# Redesigning a minibinder, change by change

The target is an archaeal UDP-glucose/GDP-mannose dehydrogenase dimerisation domain-containing protein.

Target sequence: MWGIGGVWLLRDKDEFHLVVVKSTVVPRTTEDVVIPLLEKCSGKRVGEGFGVCMNPEFLTEIASTWSEEKGANRDFFSEDRIVIGEYDKRSGDILEEIYKPLKKPIFRTNLKTAEIIKYASNCMLATKISYWNEIFLICKELGIDSQLVADIVALDPRIGKYGTVHGKAFGGKCLPKDLKAFITFANKHHKTKLLKATDQINDEIREKFGVRE

Starting binder: MSLREELVELAESNEEPSLREVLEIIAKHLDSDQPFVVIIEIEVDDAADLQAIPTNPDGKFKIRVHLFLFDDSN

Every binding outcome here comes from a computed assessment of the interface, and the structures are likewise predicted, not measured.

## D31->Q and F36->N

In the starting binder, our first parent sequence, D31 forms a salt bridge with target K44. Binder F36 lies against target H17 and pairs its backbone with target L18. What if both become amides?

Prediction: The effect is strongly negative. Q31 loses the salt bridge, and although N36 keeps its partners, binder V38 separates from target V19. Removing the aromatic ring may loosen local packing, but either change could be responsible.

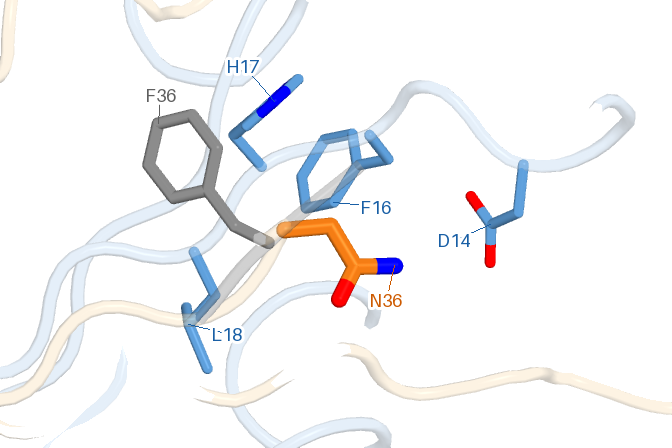
Binder F36->N near target F16, H17 and L18, with the old side chain gray, the new one orange and target residues blue. These views use one predicted model apiece and draw its polar contacts as dashes; only those that persist from model to model count as bonds in the text.

## D45->E

Binder loop residue D45 only grazes target K177. Does a longer acid help?

Prediction: The effect is neutral, so the parent sequence stays. E45 remains at the fringe of K177, apparently gaining little from its extra reach.

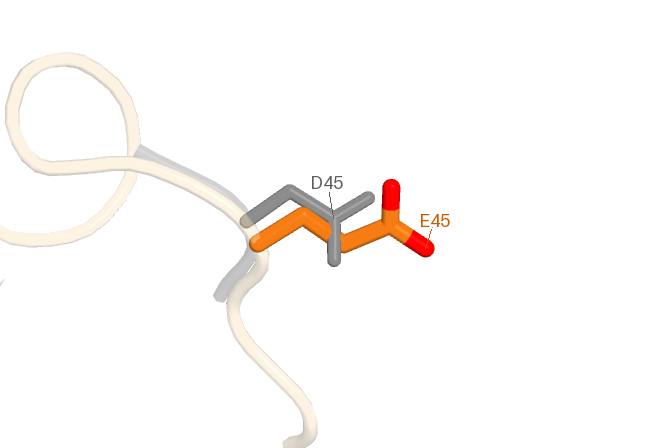
Binder D45->E, with no target residue close enough to draw.

## A11->V

A11, in the binder's first helix, rests against target W2. What does a larger, branched side chain do?

Prediction: Little changes. V11 keeps W2 and also reaches target G3, so there seems to be room for valine but no reward.

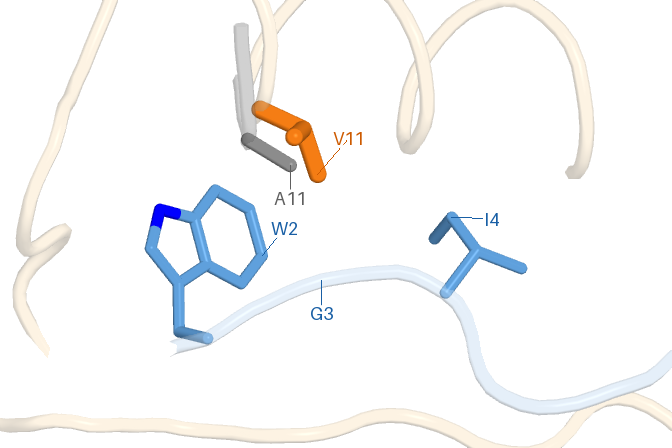
Binder A11->V beside target W2, G3 and I4.

## R64->E and S73->E

R64, in the binder's second strand, hydrogen-bonds to the backbone of target M1 and touches target G3. Binder S73 has no lasting partner. How do two glutamates fare?

Prediction: The pair is neutral. Neither glutamate holds a target contact, which suggests that the arginine's interactions are dispensable.

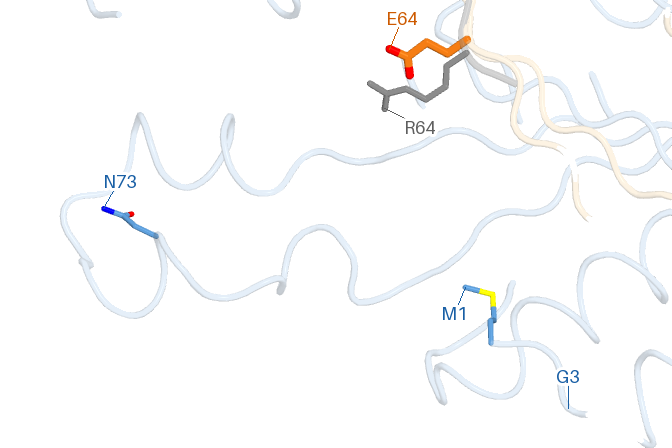
Binder R64->E near target M1, G3 and N73.

## L23->M

L23, in the binder's second helix, sits against V34, L37 and L38 of a target helix. Does flexible methionine suit this patch?

Prediction: The mutant is level with the parent sequence. M23 meets the same residues, probably because it offers similar hydrophobic bulk.

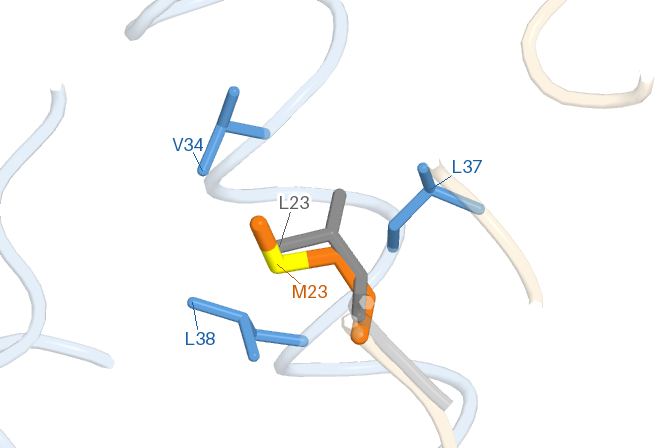
Binder L23->M against target V34, L37 and L38.

## V22->T and F36->W

Binder V22 brushes target W2 from the second helix, while F36 lies against target H17 from the first strand. What happens with a hydroxyl at one and a larger ring at the other?

Prediction: Together they have a neutral effect. T22 has no stable target contact, while W36 keeps the backbone pairing, hydrogen-bonds to H17 and reaches target V19. Another aromatic seems acceptable here.

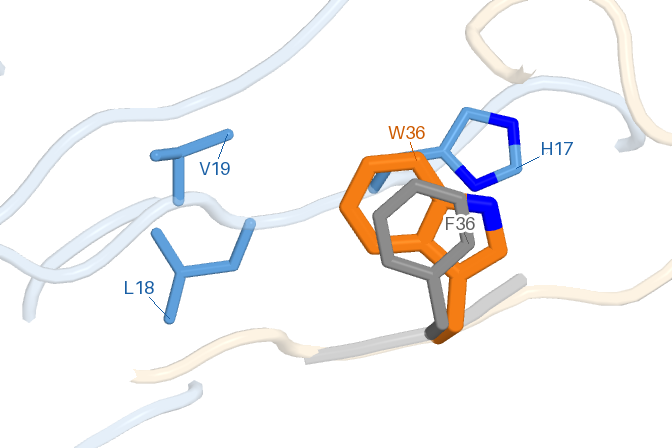
Binder F36->W beside target H17, L18 and V19.

## E24->Y

E24, in the binder's second helix, touches target C41. Is an aromatic ring a better neighbour?

Prediction: It makes no real difference. Y24 also touches C41, suggesting that this spot does not need a charge.

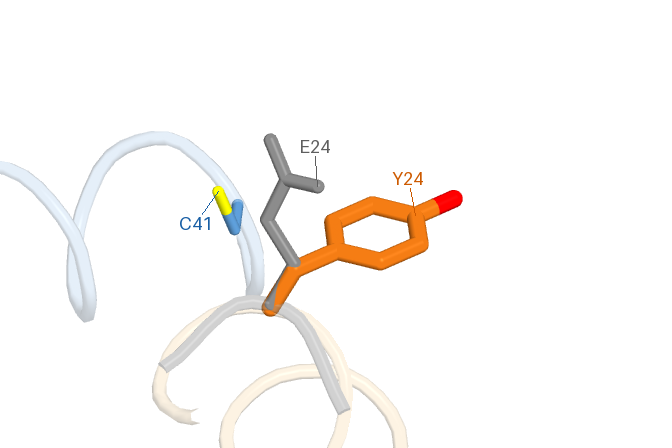
Binder E24->Y next to target C41.

## L30->Y and F36->M

Binder loop residue L30 nestles among target H17, S42, K44 and F50, and binder F36 shares H17. What if the loop gains a ring and the strand gives one up?

Prediction: The effect is negative. Y30 keeps its neighbours, and both new residues form backbone hydrogen bonds with H17, but M36 no longer lies against it. Binder I26 and V38 also lose target L38 and V19, respectively. Poorer packing may outweigh the new bonds, though neither change is tested alone.

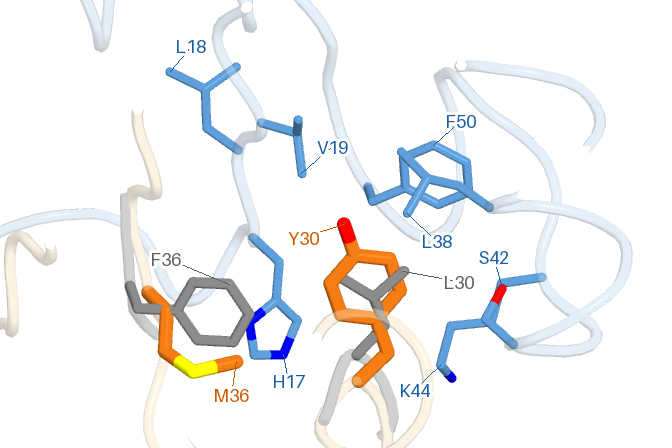
Binder L30->Y and F36->M among target H17, L18, S42, K44 and F50.

## E15->M and V38->G

Binder E15 skims target W2 from a loop. Binder V38, in the first strand, pairs its backbone with target L18 and V20 and leans on V19. How do methionine and glycine do?

Prediction: The result is sharply negative, and the binder cannot be placed reliably. Glycine removes a side chain and frees the backbone, which plausibly undermines the strand, although M15 may contribute.

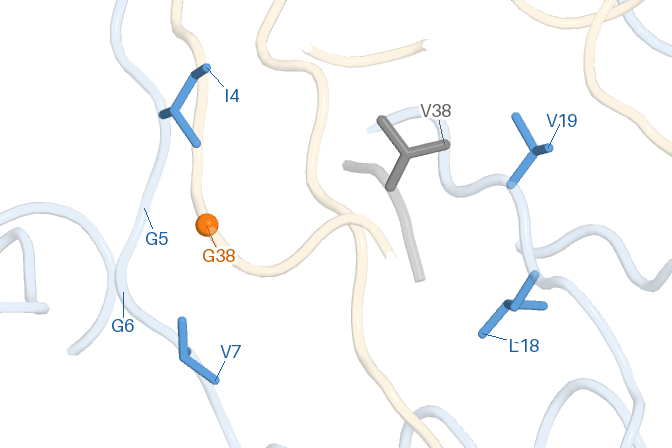
Binder V38->G, overlaid on the parent sequence's pose, near target V7, L18 and V19.

## E24->A

Binder E24 is still in contact with target C41. What if its side chain shrinks to a methyl group?

Prediction: The change is neutral. A24 hardly reaches C41, so, given the tyrosine result too, this contact probably matters little.

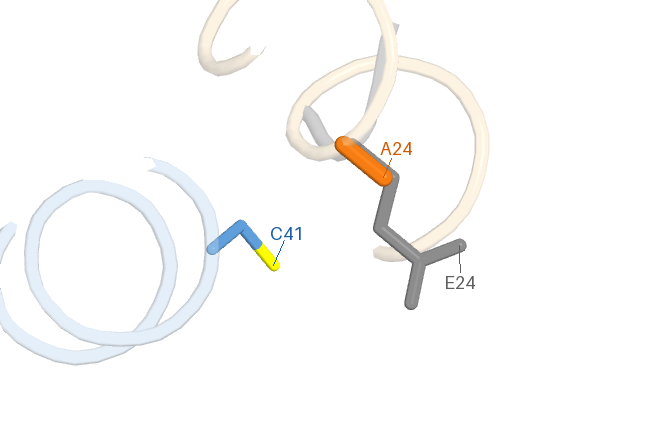
Binder E24->A next to target C41.

## I40->F and L50->Y

Binder I40 pairs its backbone with target V20 and K22. L50, in the binder's third helix, fits among target T24, Y119 and A181. What do aromatics do at these sites?

Prediction: A large negative effect follows, with no dependable binding arrangement. The rings may be too bulky, but there are no reliable contacts to show which is at fault.

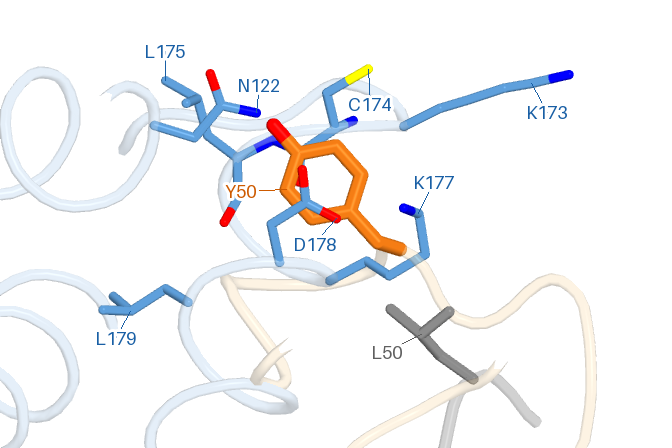
Binder L50->Y, overlaid on the parent sequence's pose, near target C174, K177 and D178.

## P35->G

Binder P35 touches target E15 just before the binder's first strand. What happens when rigid proline becomes flexible glycine?

Prediction: The effect is positive, and this mutant becomes the parent sequence. G35 only brushes target D14 through H17. Elsewhere, binder L69 takes over from binder D71 against target L9, and D71 pairs its backbone with target D12. A freer loop may let the neighbouring strands settle against the target. The gain comes despite losing the salt bridge from binder D31 to target K44.

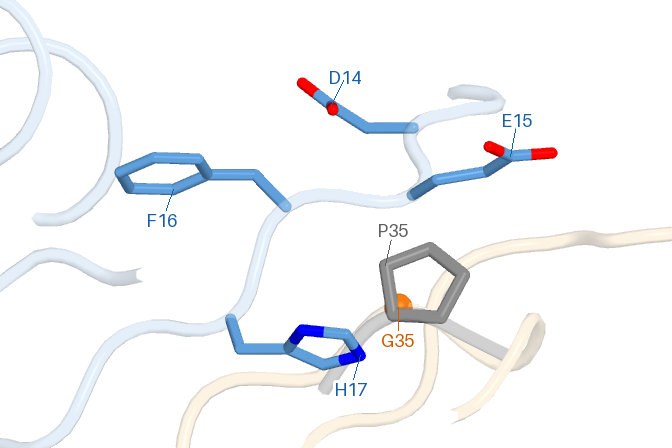
Binder P35->G beside target D14, E15, F16 and H17.

## E41->F and F70->W

Binder E41 sits near another acid, target E57. F70, in the binder's second strand, contacts target L10, D14 and I94. Does it pay to remove the charge and enlarge the ring?

Prediction: The pair has a strongly negative effect. The binder shifts, and neither new residue keeps a target contact. Added bulk at either site may outweigh any relief from repulsion.

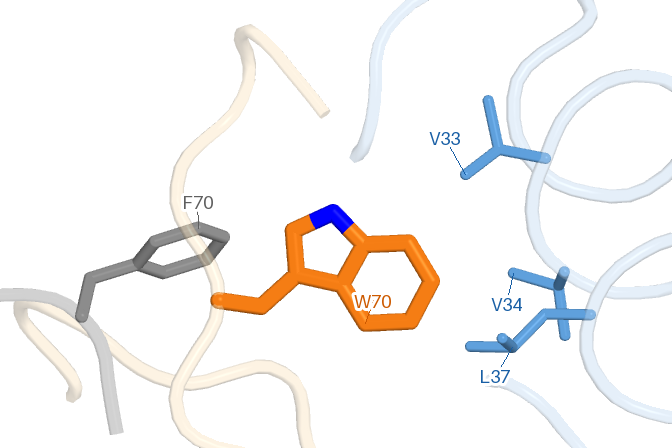
Binder F70->W, with the old binder overlaid on the new pose, near target V33, V34 and L37.

## V37->I

From the first strand, binder V37 touches target L18 and I98. Does an extra carbon matter?

Prediction: The outcome is essentially unchanged. I37 keeps L18 and trades I98 for target I94. Both side chains are branched, hydrophobic and suited to strands, which likely makes them interchangeable.

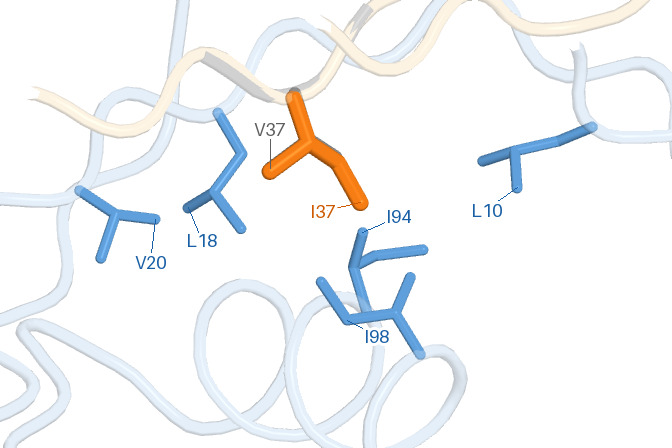
Binder V37->I among target L18, I94 and I98.

## I39->M and L50->D

Binder I39 lies against target V20 and K22, and binder L50 against target T24, Y119 and A181. What follows from a flexible chain in the strand and an acid in the helix?

Prediction: The effect is heavily negative, and no trustworthy placement emerges. Burying a charge where leucine sat is a plausible cost, though methionine may also weaken the strand.

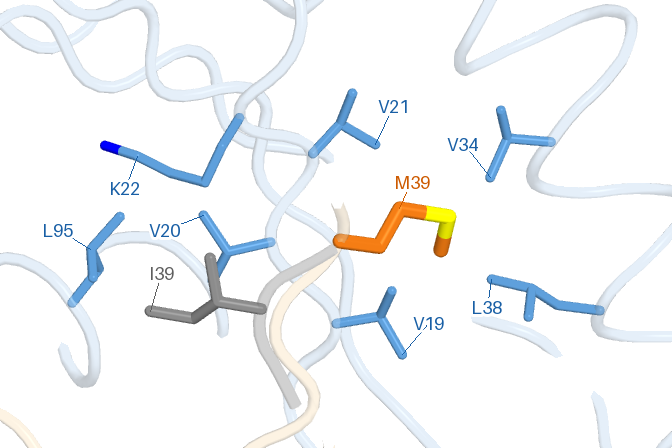
Binder I39->M near target V20, V21 and K22.

## N14->Q

Binder loop residue N14 makes only glancing contact with target W2. What does lengthening this amide do?

Prediction: Its effect is strongly negative. Q14 has no steady partner, and binder S32, V38 and L50 lose contacts with target H17, V19 and T24, respectively, while other contacts form. The local contacts do not explain so large an effect.

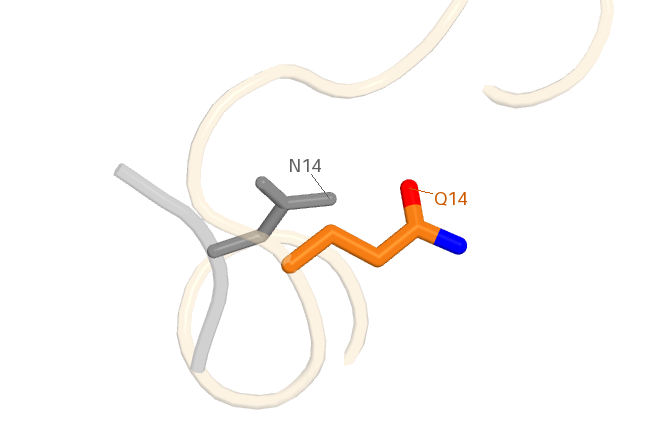
Binder N14->Q, with no target residue near enough to show.

## V44->A and D46->S

In the loop before the binder's third helix, V44 rests on target K177 and D46 grazes it. How do two smaller residues fare?

Prediction: The pair has a positive effect and joins G35 in the parent sequence. A44 and S46 only skim K177, and binder L50 loses target Y119, so contacts do not account for the gain. The loop may lead into the helix more comfortably, but neither change can be credited alone.

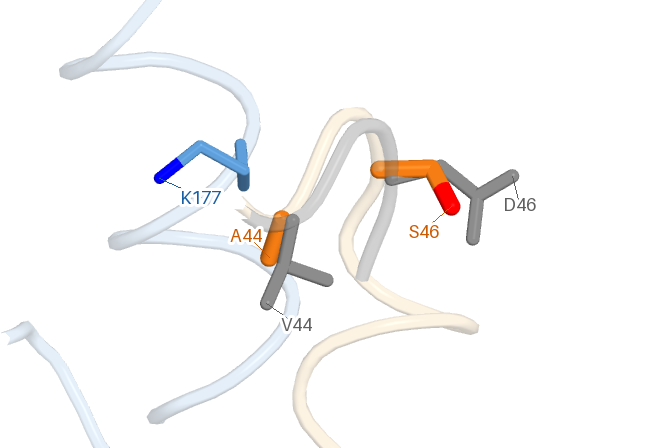
Binder V44->A and D46->S beside target K177.

## D33->P and S73->D

Binder loop residue D33 lightly touches target E15, and S73, near the binder's end, now has a backbone hydrogen bond with target K13. What do a stiffer loop and a more acidic tail bring?

Prediction: The net effect is neutral, and neither change is kept. P33 stays at the edge of E15, while D73 forms a salt bridge with K13. Competition from water may limit that bridge's value.

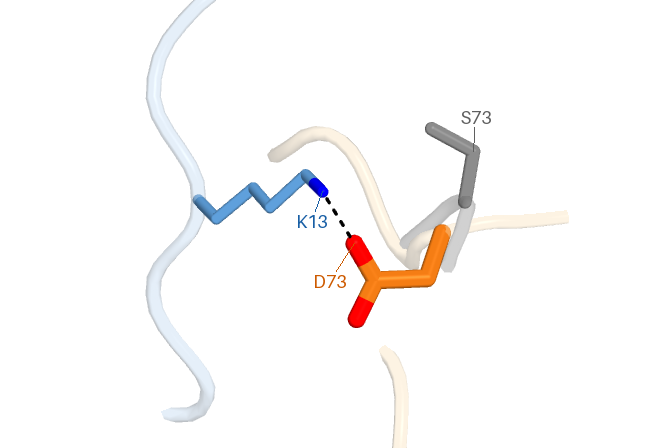
Binder S73->D beside target K13.

## The resulting design

The best design carries P35->G, V44->A and D46->S. Their combined predicted effect is strongly positive relative to the start, and the interface is modelled with confidence.

Final binder: MSLREELVELAESNEEPSLREVLEIIAKHLDSDQGFVVIIEIEADSAADLQAIPTNPDGKFKIRVHLFLFDDSN

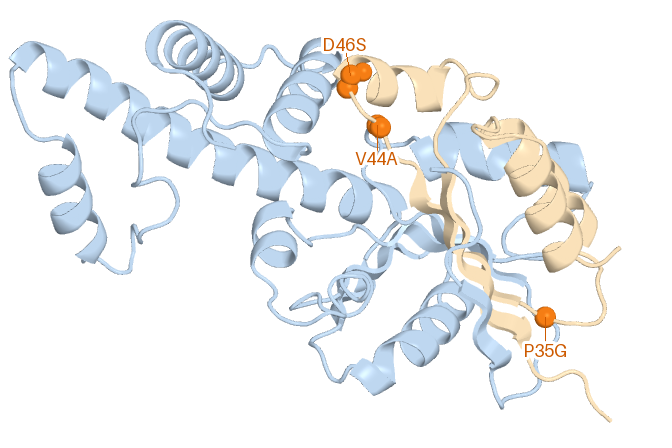
The final complex, with the target pale blue, the binder pale orange and side chains that differ from the start as orange spheres.

## What this target wants from a binder

The predictions favor backbone pairing supported by hydrophobic side chains. Binder residues 36 to 40 pair with target F16 through K22, and in the final design binder residues 63 to 71 pair with target G3 through D12. The favored strands have an aromatic at 36, valine or isoleucine at 37 to 40, and phenylalanine at 68 and 70.

Around them, the models favor leucine or methionine at binder position 23 for target V34, L37 and L38, leucine at 30 beside target H17 and F50, and leucine at 50 between target T24 and A181. In the binder's loops they favor small residues: glycine at 35, and alanine at 44 together with serine at 46. Binder position 24 is permissive, and salt bridges at the edges appear to add little.

The predictions argue against replacing binder N14 with glutamine. They also caution against glycine at 38, aspartate at 50, losing the ring at 36, and bulkier aromatics at 30, 40, 41, 50 or 70, although these warnings all come from paired changes.